Side-chain changes in a nanobody against acylphosphatase

The target, acylphosphatase: MERVTAVARGRVQGVGYRYYVSECAHATGIHGWVKNEPDGTVRIVAESSPAALDDFIRLAHARNDPVIRVDEITVEKGQATGEFHGFRVSW

The starting nanobody (numbered sequentially, not by an antibody scheme): QLQLVESGGGLVQAGGSLRLSCTASGSYGSMGWFRQGPGKEREFVAVILGRNGNLYYVDSVKGRFTISRDNAKNTLYLQMNSLKSEDTAVYYCAAIVRYGDDLETYWGKGTRVTVSS

Predicted complex (target, then binder):
Amino acid sequence: MERVTAVARGRVQGVGYRYYVSECAHATGIHGWVKNEPDGTVRIVAESSPAALDDFIRLAHARNDPVIRVDEITVEKGQATGEFHGFRVSW
Amino acid sequence: QLQLVESGGGLVQAGGSLRLSCTASGSYGSMGWFRQGPGKEREFVAVILGRNGNLYYVDSVKGRFTISRDNAKNTLYLQMNSLKSEDTAVYYCAAIVRYGDDLETYWGKGTRVTVSS
Repeated sequence: MERVTAVARGRVQGVGYRYYVSECAHATGIHGWVKNEPDGTVRIVAESSPAALDDFIRLAHARNDPVIRVDEITVEKGQATGEFHGFRVSW
Repeated sequence: QLQLVESGGGLVQAGGSLRLSCTASGSYGSMGWFRQGPGKEREFVAVILGRNGNLYYVDSVKGRFTISRDNAKNTLYLQMNSLKSEDTAVYYCAAIVRYGDDLETYWGKGTRVTVSS
């Protein structure tokens, strides 16, 4: 089990991206949270197996979405704490 | 209340095929399949994402399983080919439904798949 902290940049606020990320997390069994940052980015903290996390991040690029545009996702890996029991959208 | 009804499970020899069906009582965003093998945690198998329609599979089933959806029938399918003994599990249909600002995952009761050597 591993933790990633990811920061998504692009047209990611006010376009339904946080809910899209939550959909991806539920679909892949990822626990953690997502929130908007004041600088216009979206921060994601997620815990799962390395393979599930790689797949989750690929989905989070929202390819072919007519409104969401993810220009970049920066990912930092760390040790999982096991503290998350679901996935939620945070403010 | 949301209802998900799976069918199509059974006993099959290794190398064989099965097609699972899941009929939903309504139209939903993302739908997918999970499975739970003996002594294991429930694991993701395949999903169709509601926002963009993208299909996604766990690595162990890529090239062998195909997820599809018939929106007119509110039915989700999982075509399972080249079955292996490690595919033995109870297969669960899942629907991800929006309630206000939250998402919830709803589960069917499952259908058993047994792959014999």

Every structure and every effect on binding described here was computed rather than measured.

1. The changes G29->R and N52->M weakened predicted binding, so the starting design remained the incumbent. In the nanobody's first and second binding loops, G29 had only grazed target E23, and N52 target Y20. The mutant could not be placed reliably on the target, and such faint contacts did not explain why.

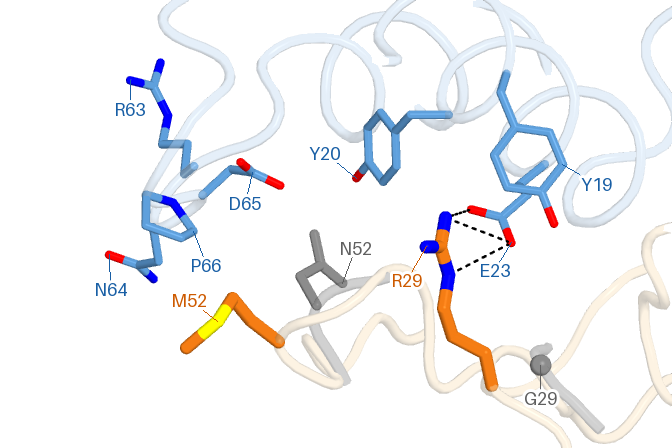
G29->R and N52->M near target Y20 and E23, with old side chains gray, new ones orange and target residues blue. In every panel, a dashed line is a polar contact in that particular model; some don't hold up in repeat predictions, and the text doesn't count them.

2. A mutant carrying G50->Y and R51->L was predicted to bind more weakly. In the second loop, the backbone of G50 had hydrogen-bonded to target E23. R51 had lain against target Y20 and I68, hydrogen-bonded to the V15 backbone and formed a salt bridge with D65. Leucine cannot make those polar links, and tyrosine may have crowded the loop, but no dependable structure emerged to show this.

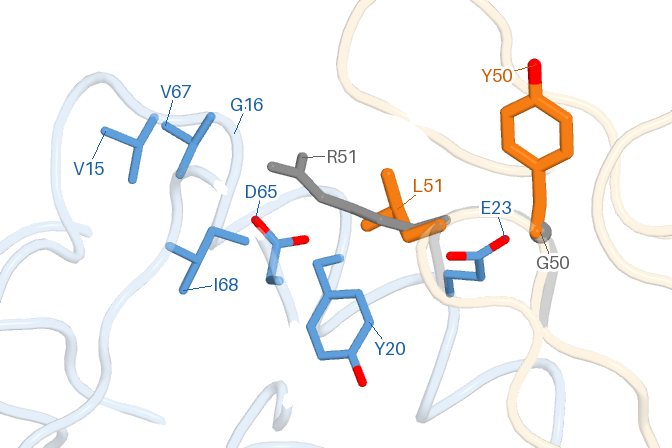
G50->Y and R51->L overlaid on the incumbent's pose, with target Y20, E23, D65 and I68.

3. Together, V47->Y, R98->F and T105->S lowered predicted affinity. Framework residue V47 had rested on target A27, while the third loop's R98 and T105 had brushed target Y19 and H26, respectively. Tyrosine may have been too large beside A27, though the mutant's placement was uncertain.

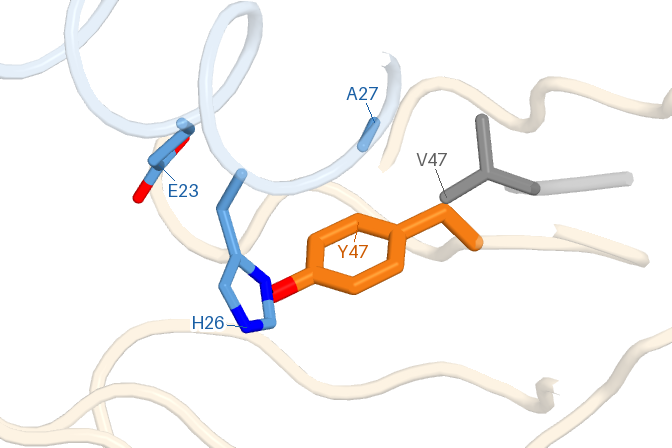
V47->Y beside target E23, H26 and A27.

4. With S30->W, V97->P and E104->Y, the nanobody was expected to bind more weakly. S30 had hydrogen-bonded to target E23, whereas the other two had no lasting target contact. No clear binding mode emerged. Tryptophan may have overfilled a small polar site, or proline may have distorted the third loop.

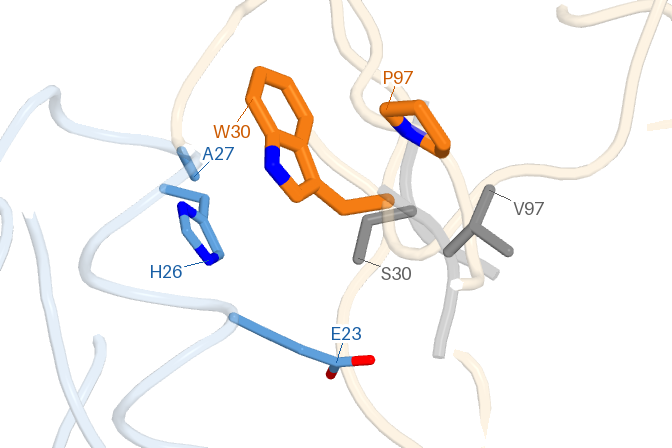
S30->W and V97->P near target E23, H26 and A27.

5. Combining G50->S, V97->P and L103->A also weakened computed binding. L103, in the third loop, had covered S22, E23 and H26 on a target helix, a surface that alanine is probably too short to span. Without a trustworthy pose, that loss could not be separated from the proline or from any disturbance of G50's backbone bond to target E23.

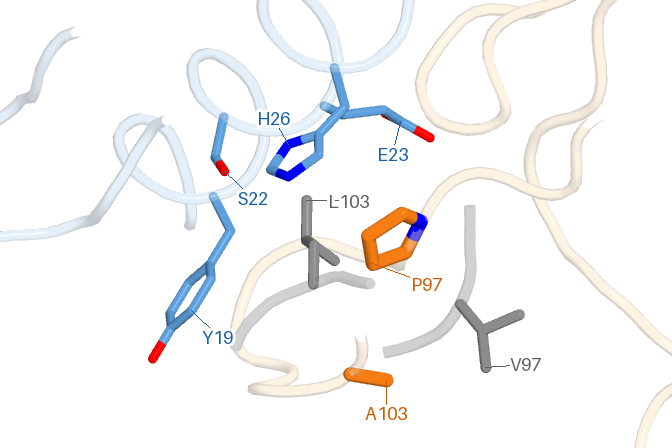
L103->A and V97->P overlaid on the incumbent's pose, with target S22, E23 and H26.

6. The pair R51->Y and L103->Q gave weaker predicted binding. Tyrosine removed the charge that had paired with target D65, and glutamine put a polar group where leucine had lain along the target helix. Either could have mattered, and the mutant had no reliable structure.

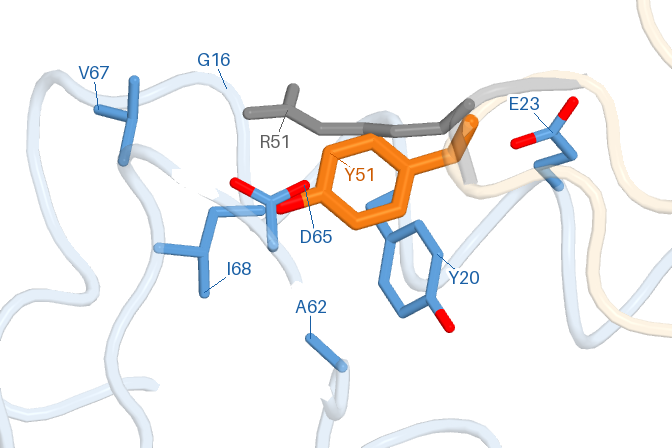
R51->Y overlaid on the incumbent's pose, with target Y20, D65 and I68.

7. The mutant with N54->Y and L103->Y was predicted to bind far more tightly and became the incumbent. In the second loop, N54 had scarcely reached target R63, whereas Y54 lay against target L59 and N64. Y103 kept leucine's contacts with target S22, E23 and H26, adding contact with Y19 and a backbone hydrogen bond to H26. Elsewhere, nanobody Y56 met target R58, nanobody D59 formed a salt bridge with that same arginine, and nanobody D101 touched target W91. The broad rings probably covered more surface, although neither was tested alone.

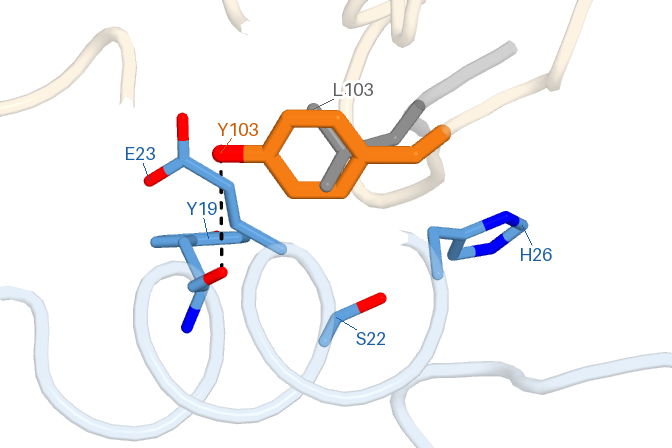
L103->Y with target Y19, S22, E23 and H26.

8. Adding S30->T, Y56->W and D101->N tightened predicted binding, and all three passed into the new incumbent. Each kept its target partners. T30 hydrogen-bonded to E23; W56, just past the second loop, hydrogen-bonded to D55 and lay across D55, R58 and L59; and N101, in the third loop, hydrogen-bonded to Y19 and touched W91. Nanobody F44 traded target A27 for D55. Fuller packing by the larger side chains was plausible, but the contacts did not single out a cause.

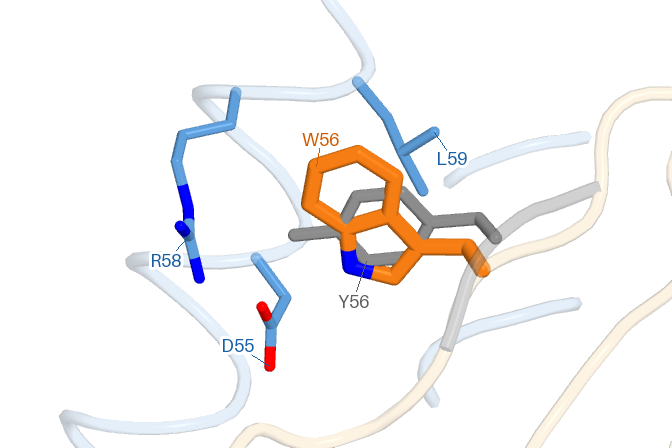
Y56->W with target D55, R58 and L59.

9. With R51->Y and I96->D, modelled binding was far weaker, and no convincing pose was found. Losing R51 again removed the charged partner of target D65. I96, at the base of the third loop, had nestled against target H26 and A27, where a partly buried aspartate would probably be costly, especially near acidic E23.

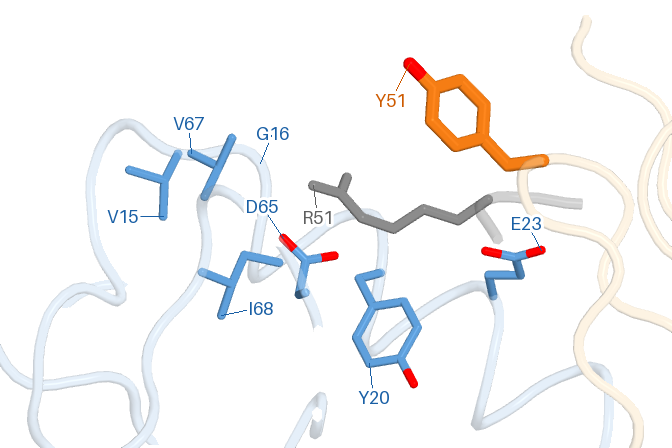
R51->Y overlaid on the incumbent's pose, with target Y20, E23, D65 and I68.

10. The changes I96->L and D102->N left predicted binding about the same and were not kept. L96 touched target E23 and H26 instead of H26 and A27. N102, like the aspartate, leaned on target R88 and hydrogen-bonded to the V89 backbone, suggesting that this contact needed no charge. Nanobody T105 lost its hydrogen bond to target H26.

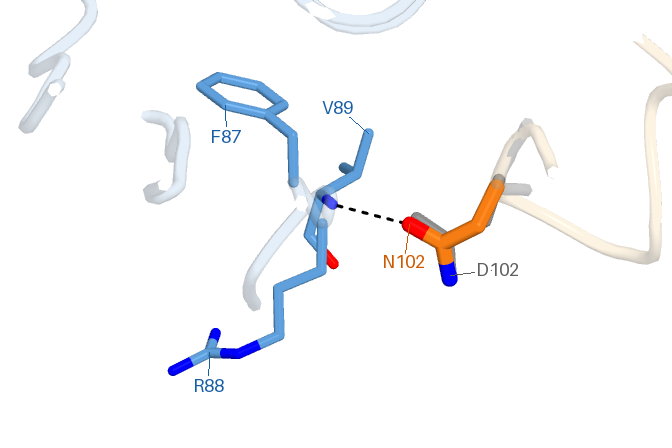
D102->N with target F87, R88 and V89.

11. The reversions T30->S and W56->Y loosened predicted binding. Both residues kept their partners, target E23 for S30 and target D55, R58 and L59 for Y56. Nanobody R51 gained a hydrogen bond to the target's V15 backbone, while nanobody D102 lost its bond to target V89. The result supported T30 and W56 as a pair without showing which mattered more.

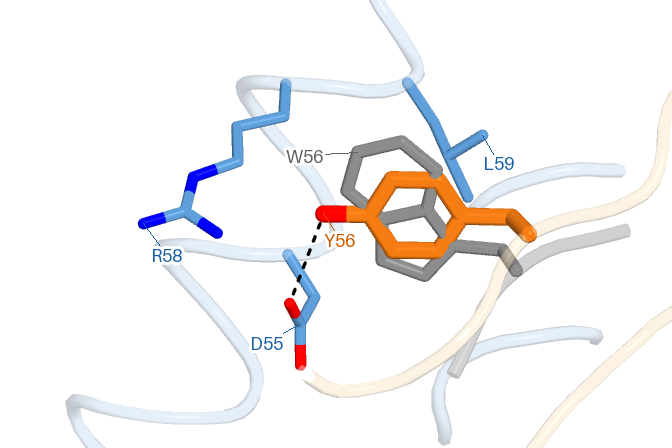
W56->Y with target D55, R58 and L59.

12. A mutant bearing T30->H, W56->Y and Y103->R was computed to bind far more weakly. It could not be positioned with confidence. Tyrosine at 56 had allowed a defined complex before, so suspicion fell on the other changes: histidine may have crowded target E23, and flexible arginine may have poorly replaced the ring lying on target S22, E23 and H26.

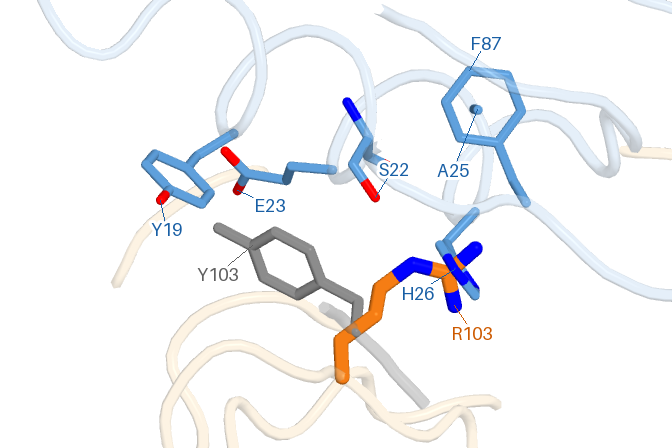
Y103->R overlaid on the incumbent's pose, with target S22, E23 and H26.

13. Introducing W56->K and I96->V greatly weakened predicted binding. K56 formed a salt bridge with target D55 and still touched L59, but it no longer packed against R58 and brought a positive charge close to that arginine. The shorter V96 kept target H26 and lost A27. Nanobody L49 gained target L59, while nanobody F44 lost target D55. A new salt bridge apparently could not offset lost packing and nearby repulsion.

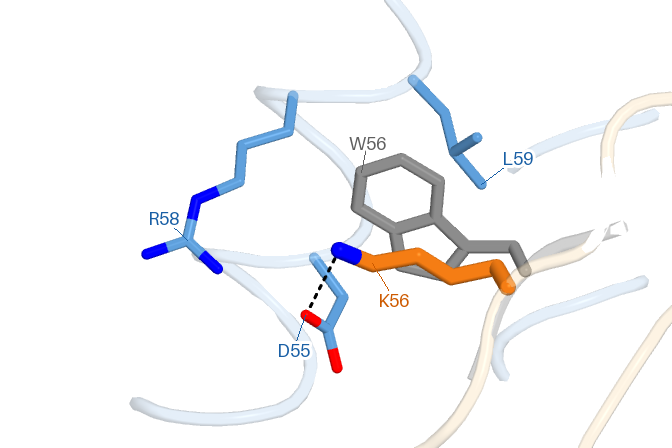
W56->K with target D55, R58 and L59.

14. With R51->N and W56->K, the nanobody was expected to bind far more weakly. Short, neutral asparagine could not replace the salt bridge to target D65, and lysine lacked the flat face that had covered target D55, R58 and L59. These remained inferences, since no credible complex emerged.

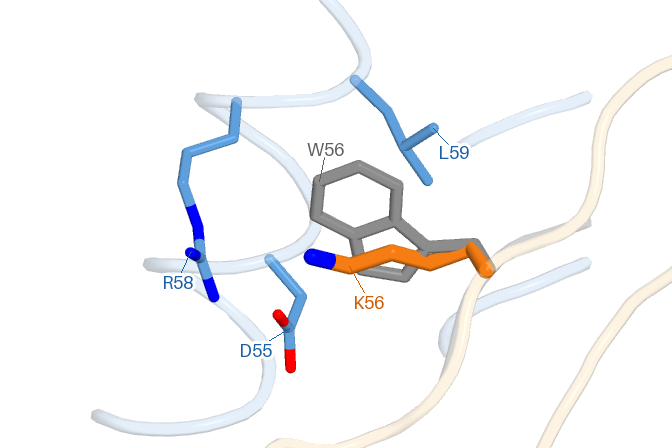
W56->K overlaid on the incumbent's pose, with target D55, R58 and L59.

15. The pair T30->K and I96->S made modelled binding much weaker and left the pose unresolved. Lysine might seem a natural partner for target E23, but it may have been too long for threonine's site. Serine offered little of the hydrophobic surface that I96 had presented to target H26 and A27.

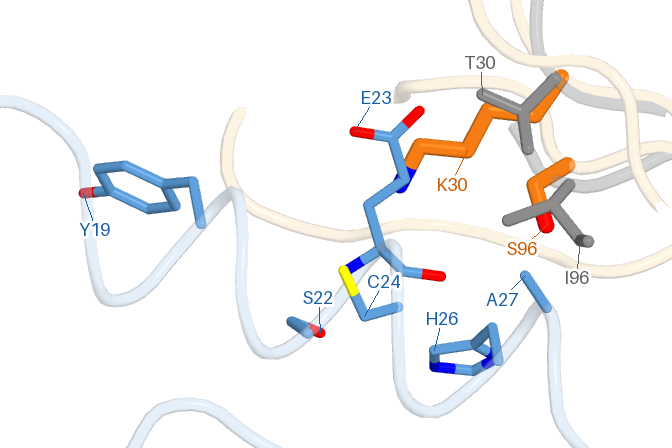
T30->K and I96->S overlaid on the incumbent's pose, with target E23, H26 and A27.

16. The mutant with G50->A and N101->D was predicted to bind more weakly. A50 preserved the backbone hydrogen bond to target E23. D101 still bonded to target Y19 but no longer touched W91, and nanobody I96 lost target A27. Aspartate had reached W91 in mutant 7, so a small shift caused by alanine's methyl group was also a possible explanation.

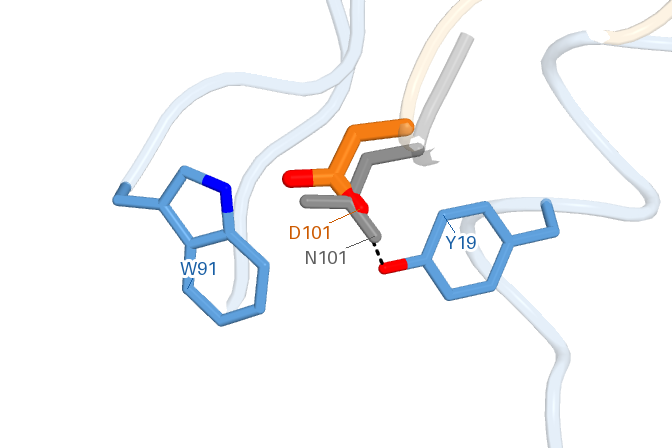
N101->D with target Y19 and W91.

17. Together, V47->I, G50->R and R98->I gave far weaker computed binding. V47 had sat against target A27, G50 had bonded to target E23, and R98 had rested on target Y19. Extra bulk at 47 and 50 may have pushed the target helix away, but the mutant's geometry was too uncertain to tell.

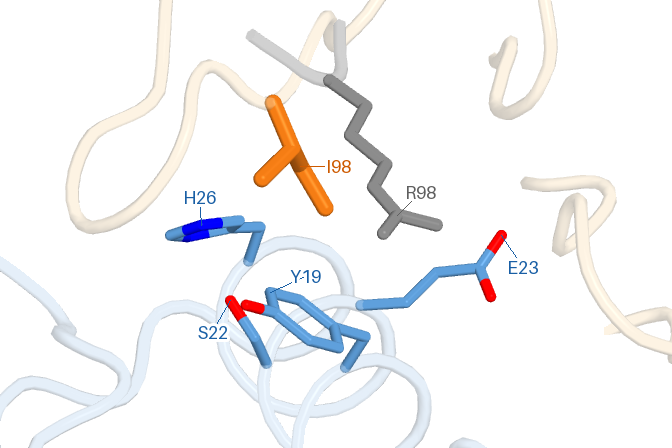
R98->I near target Y19, S22, E23 and H26.

The best design overall was mutant 8, carrying S30->T, N54->Y, Y56->W, D101->N and L103->Y. It was predicted to bind far more tightly than the start, with moderate confidence in its modelled interface.

Its sequence: QLQLVESGGGLVQAGGSLRLSCTASGSYGTMGWFRQGPGKEREFVAVILGRNGYLWYVDSVKGRFTISRDNAKNTLYLQMNSLKSEDTAVYYCAAIVRYGNDYETYWGKGTRVTVSS

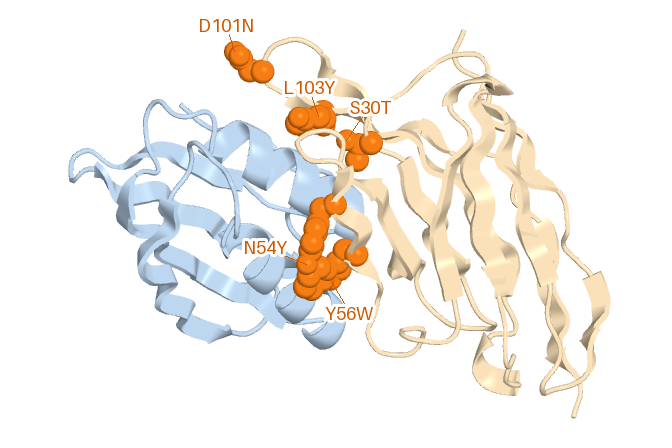
The whole final complex, with the target pale blue, the nanobody pale orange and side chains differing from the start as orange spheres.

The predictions favored aromatic side chains laid against the target's helices: nanobody Y103 on target S22, E23 and H26, Y54 on target L59, and W56 across target D55, R58 and L59. Around target E23, they favored a small hydrogen-bonding residue at nanobody position 30 and glycine at 50. They also favored arginine at 51 for target D65, isoleucine or leucine at 96 for target H26, and asparagine at 101 for target Y19 and W91.

Because changes always came in groups, these preferences remained inferences. On the same evidence, the things to avoid were bulk at nanobody positions 30, 47 and 50, loss of R51, lysine at 56, polar residues at 96, proline at 97, and small or flexible polar side chains at 103.